# Minibinder design against a Zixibacteria cofactor biosynthesis domain protein

The target is the dinitrogenase iron-molybdenum cofactor biosynthesis domain-containing protein from candidate division Zixibacteria bacterium SM23_81.

Target sequence: MTIAVPLFGLRVSPRFDCAPDMMLVTVDGGEITSRQRFSMGQINSLARINWICQRGVDVVVCGGITRFSMRSLTNRGLQVFPWVTGDAEEIIEMFLSGRLRSGLVVEAGKRQRRWRCRGRRGNGPWVMD

Starting binder sequence: DFDEEELIKVLSEMMDDYIKLQGVPKSLKESIIKIIRKEMKNHKKNPEEYFEFFFKLMDEAVKISKQ

In silico complex, binder last:
Amino acid sequence: MTIAVPLFGLRVSPRFDCAPDMMLVTVDGGEITSRQRFSMGQINSLARINWICQRGVDVVVCGGITRFSMRSLTNRGLQVFPWVTGDAEEIIEMFLSGRLRSGLVVEAGKRQRRWRCRGRRGNGPWVMD
Amino acid sequence: DFDEEELIKVLSEMMDDYIKLQGVPKSLKESIIKIIRKEMKNHKKNPEEYFEFFFKLMDEAVKISKQ
Repeated sequence: MTIAVPLFGLRVSPRFDCAPDMMLVTVDGGEITSRQRFSMGQINSLARINWICQRGVDVVVCGGITRFSMRSLTNRGLQVFPWVTGDAEEIIEMFLSGRLRSGLVVEAGKRQRRWRCRGRRGNGPWVMD
Repeated sequence: DFDEEELIKVLSEMMDDYIKLQGVPKSLKESIIKIIRKEMKNHKKNPEEYFEFFFKLMDEAVKISKQ
């Protein structure tokens, strides 16, 4: 499994679409087997999405993201965990343990458990189970 | 249904990072939070829509601050 994390310094970037760096994390058997950091430069959202897809990414964990970018990723079969803020390494460990406590997370075709209303009701905000 | 104060807390943390990334004046933070709280009283948006609204406000603040 390969996770992409847009970065700003050591933190998850507040914006997916203009993040200066990207970290790719490879996970096998629940363990991190590699981390690679890339400088993204000044590329547009579509080029950024294509870059991610070309590298066989399965999951994006990110901060703010436009509806266009979100739909573009999920339409290509990627899972997206958006509206995350904090230290990137801590966030990755929380994601892998199923304990991520970031903001709103939306996935195409699946309901994100961390952002469900208590009791799994409504179209409102999600909270941790 | 969602916890409005938890959403505001998350937006505030993201705003701090956004300010550093884009160079937006810190003084606009409270104004933007006030606008979002006012919008929440209408209960017309889900959390995703509030995040989108928030980023539109931040993008406008960046545009104005660079004039």

All structures and outcomes here are computed predictions, not measurements, and real binding may differ.

## The helix 1 face and its helix 3 neighbors

Does M14->I hurt binding? In the starting binder, which serves as the template until a variant beats it, M14 on helix 1 rests against target G63 and T85. Yes, predicted binding suffers. The variant cannot be placed reliably on the target, perhaps because branched isoleucine fits this arrangement less readily than flexible methionine.

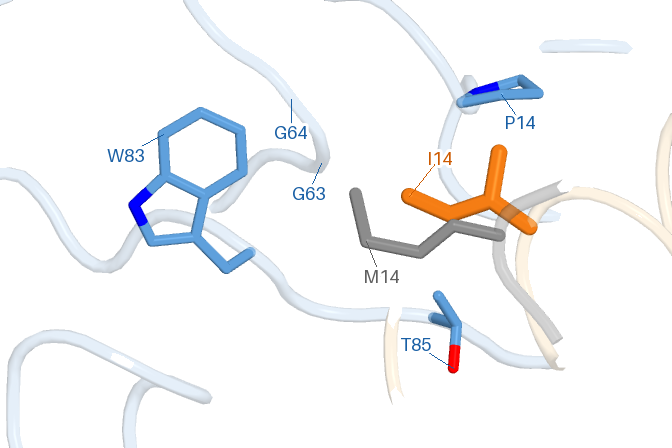
M14->I near target G63, W83 and T85, with the old side chain gray, the new one orange and target residues blue. Throughout, dashed lines are the polar contacts of just the one model drawn; the discussion ignores those that don't recur across predictions.

Does V10->L/E52->S improve recognition of the target? Binder V10 touches target G103, while E52 on helix 3 forms a salt bridge with target R67. No, modelled recognition worsens, and no dependable complex emerges. Either leucine's extra bulk or the lost charge pair could be responsible.

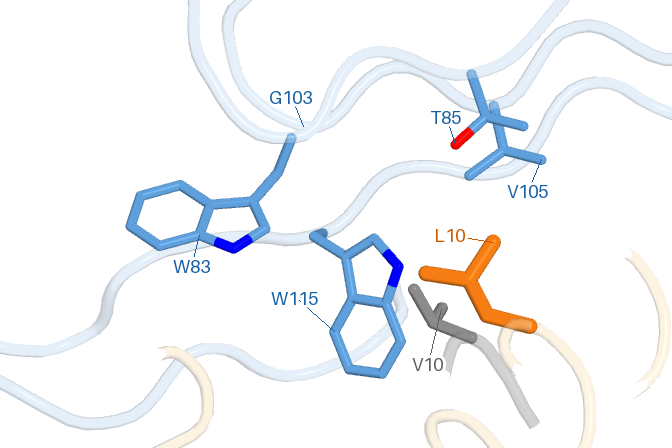
V10->L beside target W83, G103 and V105.

Is E4->K/F51->M a gain, a loss or neutral? Binder E4 has no steady partner on the target, whereas F51 lies against target W83 and L104. It is a predicted loss, with the binder's position left uncertain. Removing an aromatic ring is a plausible cause, though the charge reversal may contribute.

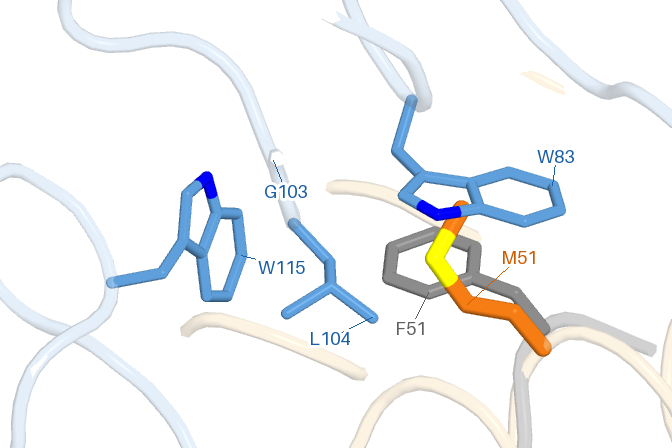
F51->M laid onto the template's pose, near target W83 and L104.

## The patch around target P14, R15 and W83

Would F55->I strengthen the binder's grip? F55, on helix 3, contacts target P14, R15, G64 and W83. No, the grip is expected to weaken, and the binder finds no clear seat. Isoleucine is still hydrophobic, but branching next to the backbone may give it an unsuitable shape.

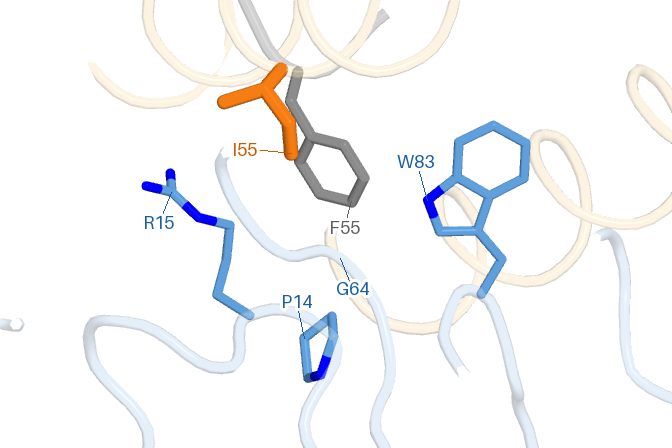
F55->I among target P14, R15, G64 and W83.

Does E49->R/F55->Y hurt binding? Binder E49 makes no lasting target contact, and F55 occupies the patch just described. Yes, computed binding declines, without a trustworthy placement. Tyrosine's hydroxyl may be awkward to bury here, but its effect cannot be separated from the new arginine's.

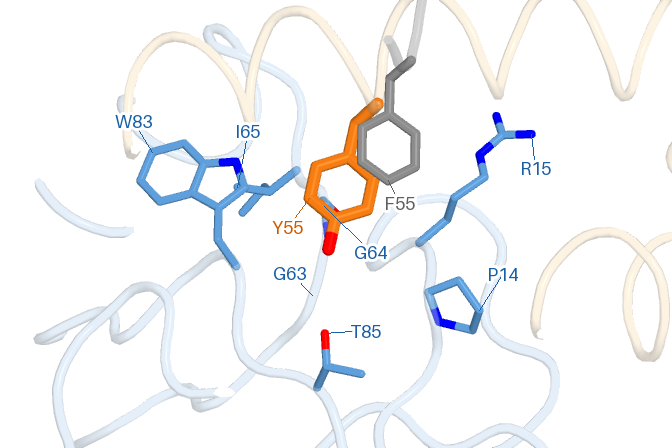
F55->Y with target P14, R15, I65 and W83.

Does M14->D confer better recognition? The template still has methionine against target G63 and T85. No, predicted recognition worsens. The new contacts are unresolved, but partly burying a short, charged side chain probably costs favorable interactions with water.

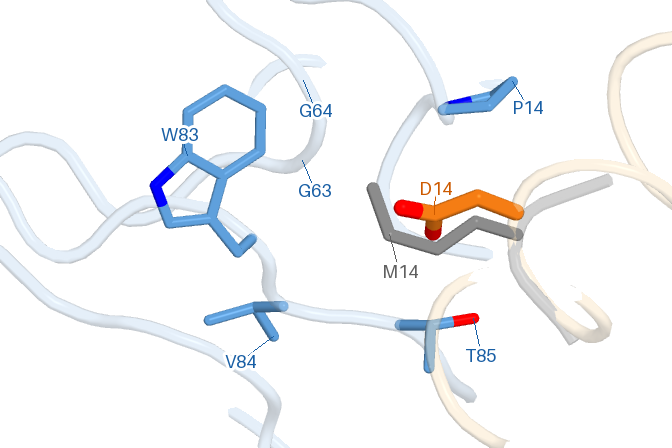
M14->D superimposed on the template's pose, near target G63, W83 and T85.

Does L21->F count as a gain, a loss or neutral? L21, on binder helix 1, nestles against target F8 and P14. It is a modelled loss. No convincing docking results, and the ring may be too large or rigid for the space that leucine fills.

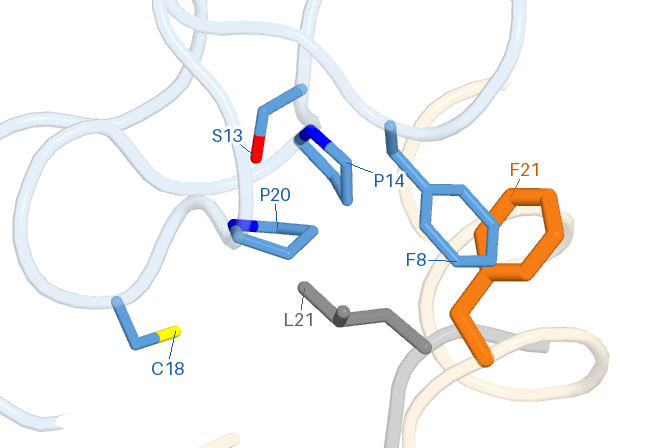
L21->F overlaid on the template's pose, beside target F8, P14 and C18.

Would F55->L tighten the grip? Binder F55 still meets target P14, R15, G64 and W83. Yes, predicted binding strengthens, and this variant becomes the template.

L55 keeps target R15 and W83 and trades the other partners for I65 and T66. The binder shifts, so that its V10 leaves target G103 and its P47 leaves target L104. Since isoleucine fares worse at the same size, shape probably matters: leucine branches farther from the backbone and also suits a helix better.

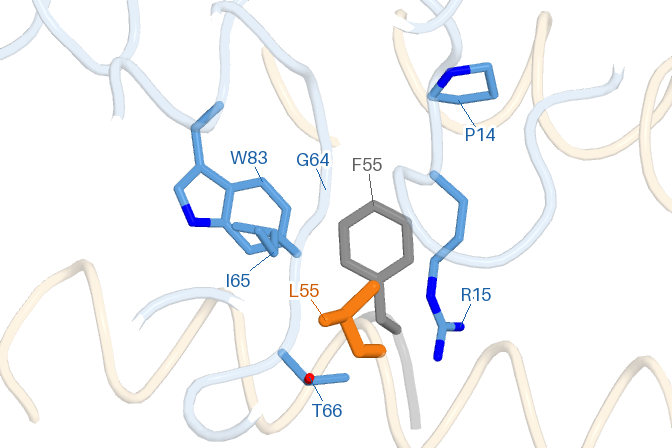
F55->L among target R15, I65, T66 and W83.

## Around target W83 and W115

Does L7->A/L55->I hurt binding? In the new template, L7 touches target W115, and L55 meets target R15, I65, T66 and W83. Yes, binding is expected to suffer, and the complex becomes uncertain. This agrees with the earlier isoleucine result at position 55, although trimming L7 could also remove useful nonpolar contact.

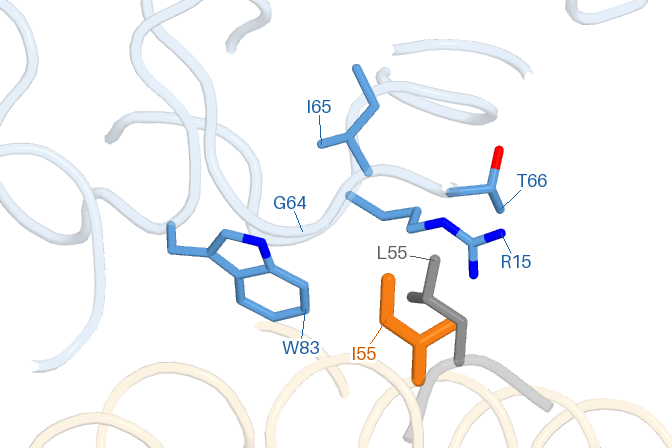
L55->I beside target R15, I65, T66 and W83.

Does F51->N improve recognition? The ring of binder F51 now leans on target W83. No, computed recognition is far worse, with no reliable binding orientation. Small, polar asparagine is probably a poor replacement against tryptophan's broad surface. The earlier methionine variant is also consistent with a preference for a ring.

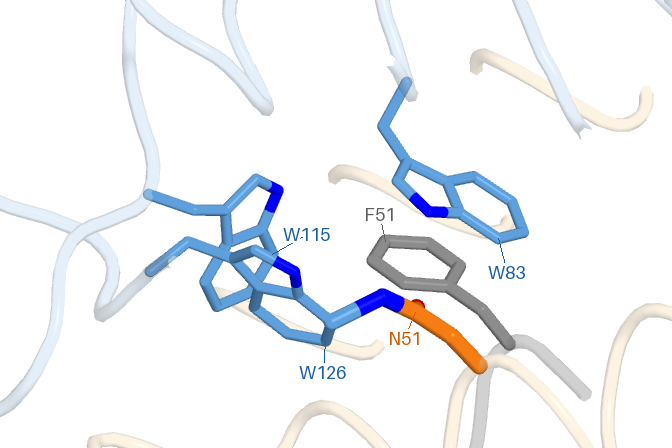
F51->N near target W83, W115 and W126.

Is E6->Y/M14->I a gain, a loss or neutral? On binder helix 1, E6 forms a salt bridge with target R113, and M14 touches target G63, W83 and T85. It is a predicted gain, and both substitutions enter the template.

Y6 hydrogen-bonds to the backbone of target G103, V105 and R113, and lies against target V105, R113, W115 and M128. I14 contacts target P14 and W83. Tyrosine's pairing of a broad ring with a hydroxyl may suit this mixed surface. However, M14->I alone was unfavorable in the starting design, and it is unclear whether it now helps or is merely tolerated, so the credit belongs to the pair.

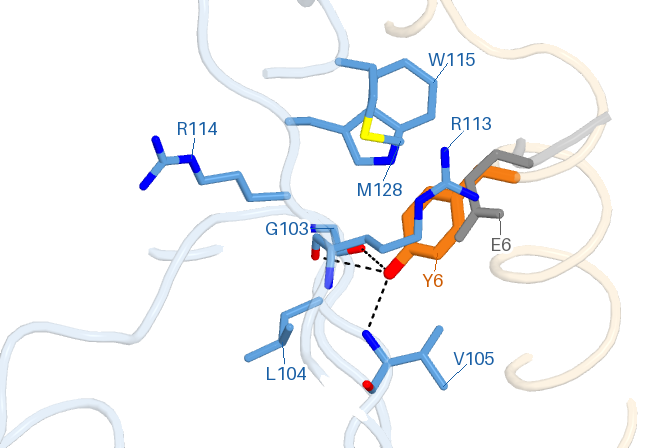
E6->Y with target G103, V105, R113, W115 and M128.

Would V10->E strengthen the grip? Binder V10 now sits against target V105. No, the modelled grip weakens sharply. The binder has no well-defined position, plausibly because a carboxylate disrupts a nonpolar meeting of two valines.

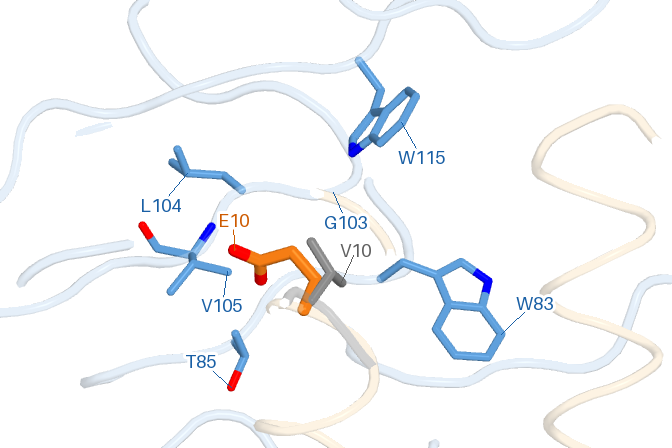
V10->E laid onto the template's pose, near target W83, V105 and W115.

## Helix 1 beside target F8, R11 and P14

Does L21->F hurt binding in the current template? Binder L21 is now surrounded by target F8, P14, C18 and P20. Yes, predicted binding falls steeply, again without a credible placement. The same direction in two backgrounds suggests that this site has little room for phenylalanine.

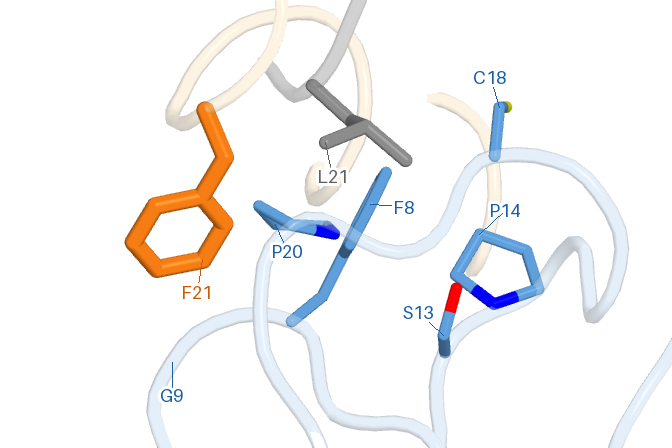
L21->F among target F8, P14, C18 and P20.

Does D17->Y confer improved recognition? Binder D17 touches target R11 and P14 and forms a salt bridge with that arginine. No, recognition is expected to worsen.

Y17 reaches target F8 and P14, but the salt bridge is gone. As the binder moves, its F2 and D3 meet target L104, while Y6 loses its hold on target R113 and its hydrogen bond to target V105. The new contacts apparently do not repay these losses.

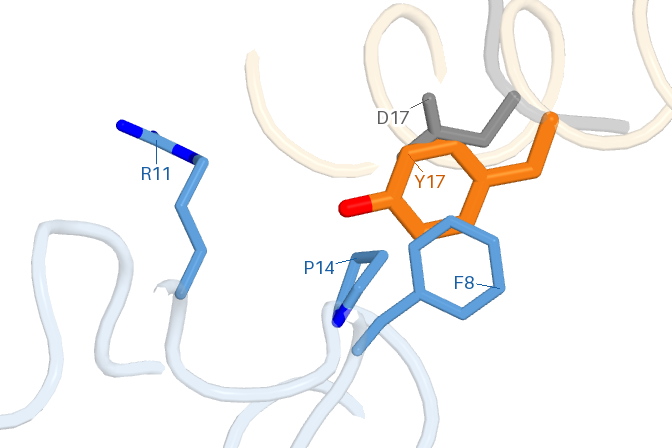
D17->Y near target F8, R11 and P14, with the old binder laid onto the new pose.

Is Y18->F a gain, a loss or neutral? Binder Y18 rests against target P14 and R15 and hydrogen-bonds to R15. It is a large predicted gain, and the variant becomes the template.

F18 gives up the hydrogen bond, keeps both neighbors and adds target W83. The binder resettles: L21 touches target R15, Q22 hydrogen-bonds to it, and E52 meets target T66. Meanwhile, Y6 loses its hydrogen bonds to target V105 and R113, and I14 leaves target P14. Removing the hydroxyl probably lets the ring fit more snugly, while Q22 supplies the arginine with another polar partner.

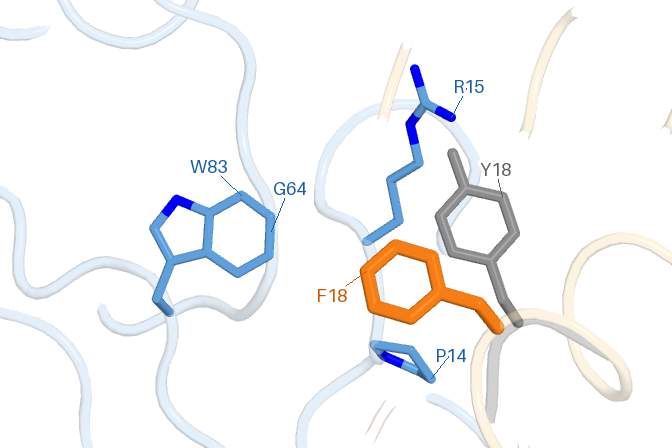
Y18->F beside target P14, R15, G64 and W83.

## Charged side chains near target F8 and R67

Would K20->E/E49->D strengthen the grip? Binder K20 lies along target F8, and E49 only grazes target R67. No, the computed grip is much weaker.

D49 gains a salt bridge with target R67, but E20 holds no steady contact. The binder shifts, bringing Y6 to target W126 and D17 to target T85, while F18 leaves target W83 and L21 leaves target R15 and C18. Lysine's long hydrocarbon stem may suit target F8 better than glutamate does, though either substitution could drive the shift.

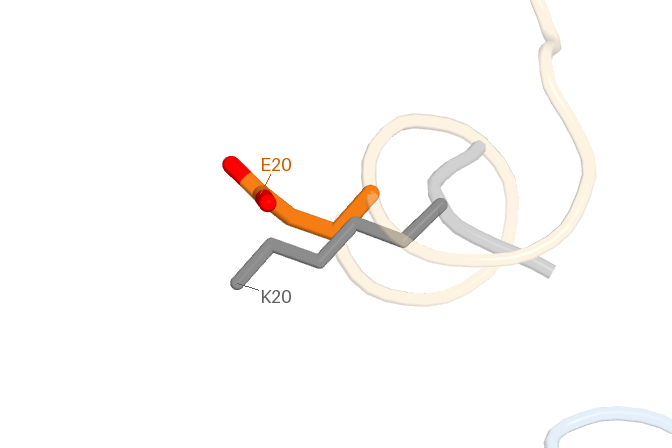
K20->E with the old binder laid onto the new pose and no target residue close enough to draw.

Does E49->D/E52->D hurt binding? Binder E49 brushes target R67, while E52 contacts target T66 and R67 and hydrogen-bonds to the latter's backbone. Yes, predicted binding is far worse.

Both aspartates form salt bridges with target R67, yet D52 lacks the backbone bond and the contact with target T66. Farther away, F18 parts from target W83, and L21 and Q22 lose their links to target R15. The shorter acids may reach the arginine at the expense of the central fit. E49->D appears in both this variant and the previous one, but is never tested alone.

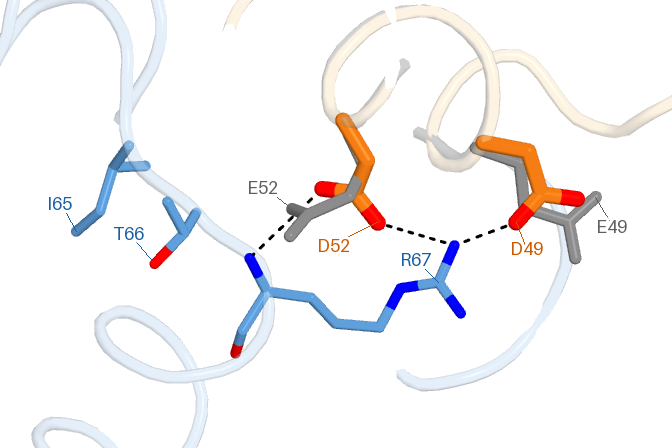
E49->D/E52->D beside target I65, T66 and R67.

## The whole interface

The best design carries E6->Y/M14->I/Y18->F/F55->L. Its interface is confidently modelled, and it is predicted to bind far better than the starting binder.

Final binder sequence: DFDEEYLIKVLSEIMDDFIKLQGVPKSLKESIIKIIRKEMKNHKKNPEEYFEFFLKLMDEAVKISKQ

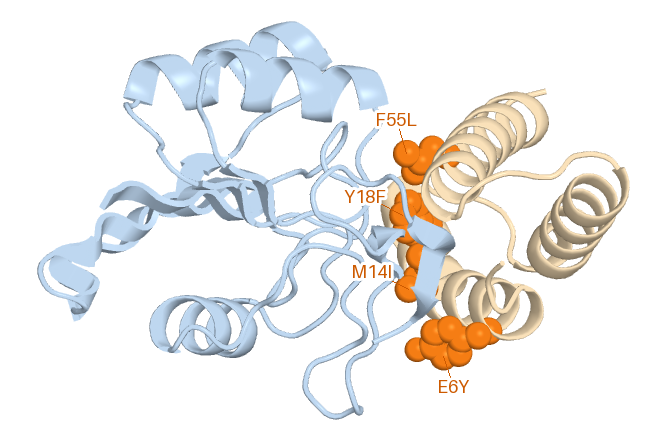
The whole final complex, with the target pale blue, the binder pale orange and side chains that differ from the start as orange spheres.

The predictions favor a nonpolar center around target P14, R15 and W83. On the binder, that means phenylalanine at 18 and 51 and leucine at 21 and 55, with I14 and F54 also meeting target W83. Beside this center, the favored design sets Y6 against target R113, W115 and M128, and a small nonpolar V10 against target V106.

Polar side chains border this patch. Binder D17 and D59 form salt bridges with target R11 and R15 respectively, Q22 hydrogen-bonds to target R15, E52 reaches the backbone of target R67, and K20 lies along target F8.

The predictions argue against acids at binder positions 10 and 14, tyrosine at 17 or 18, phenylalanine at 21, a small polar residue at 51 and isoleucine at 55. They also favor preserving the central fit over adding salt bridges to target R67 with shorter acids.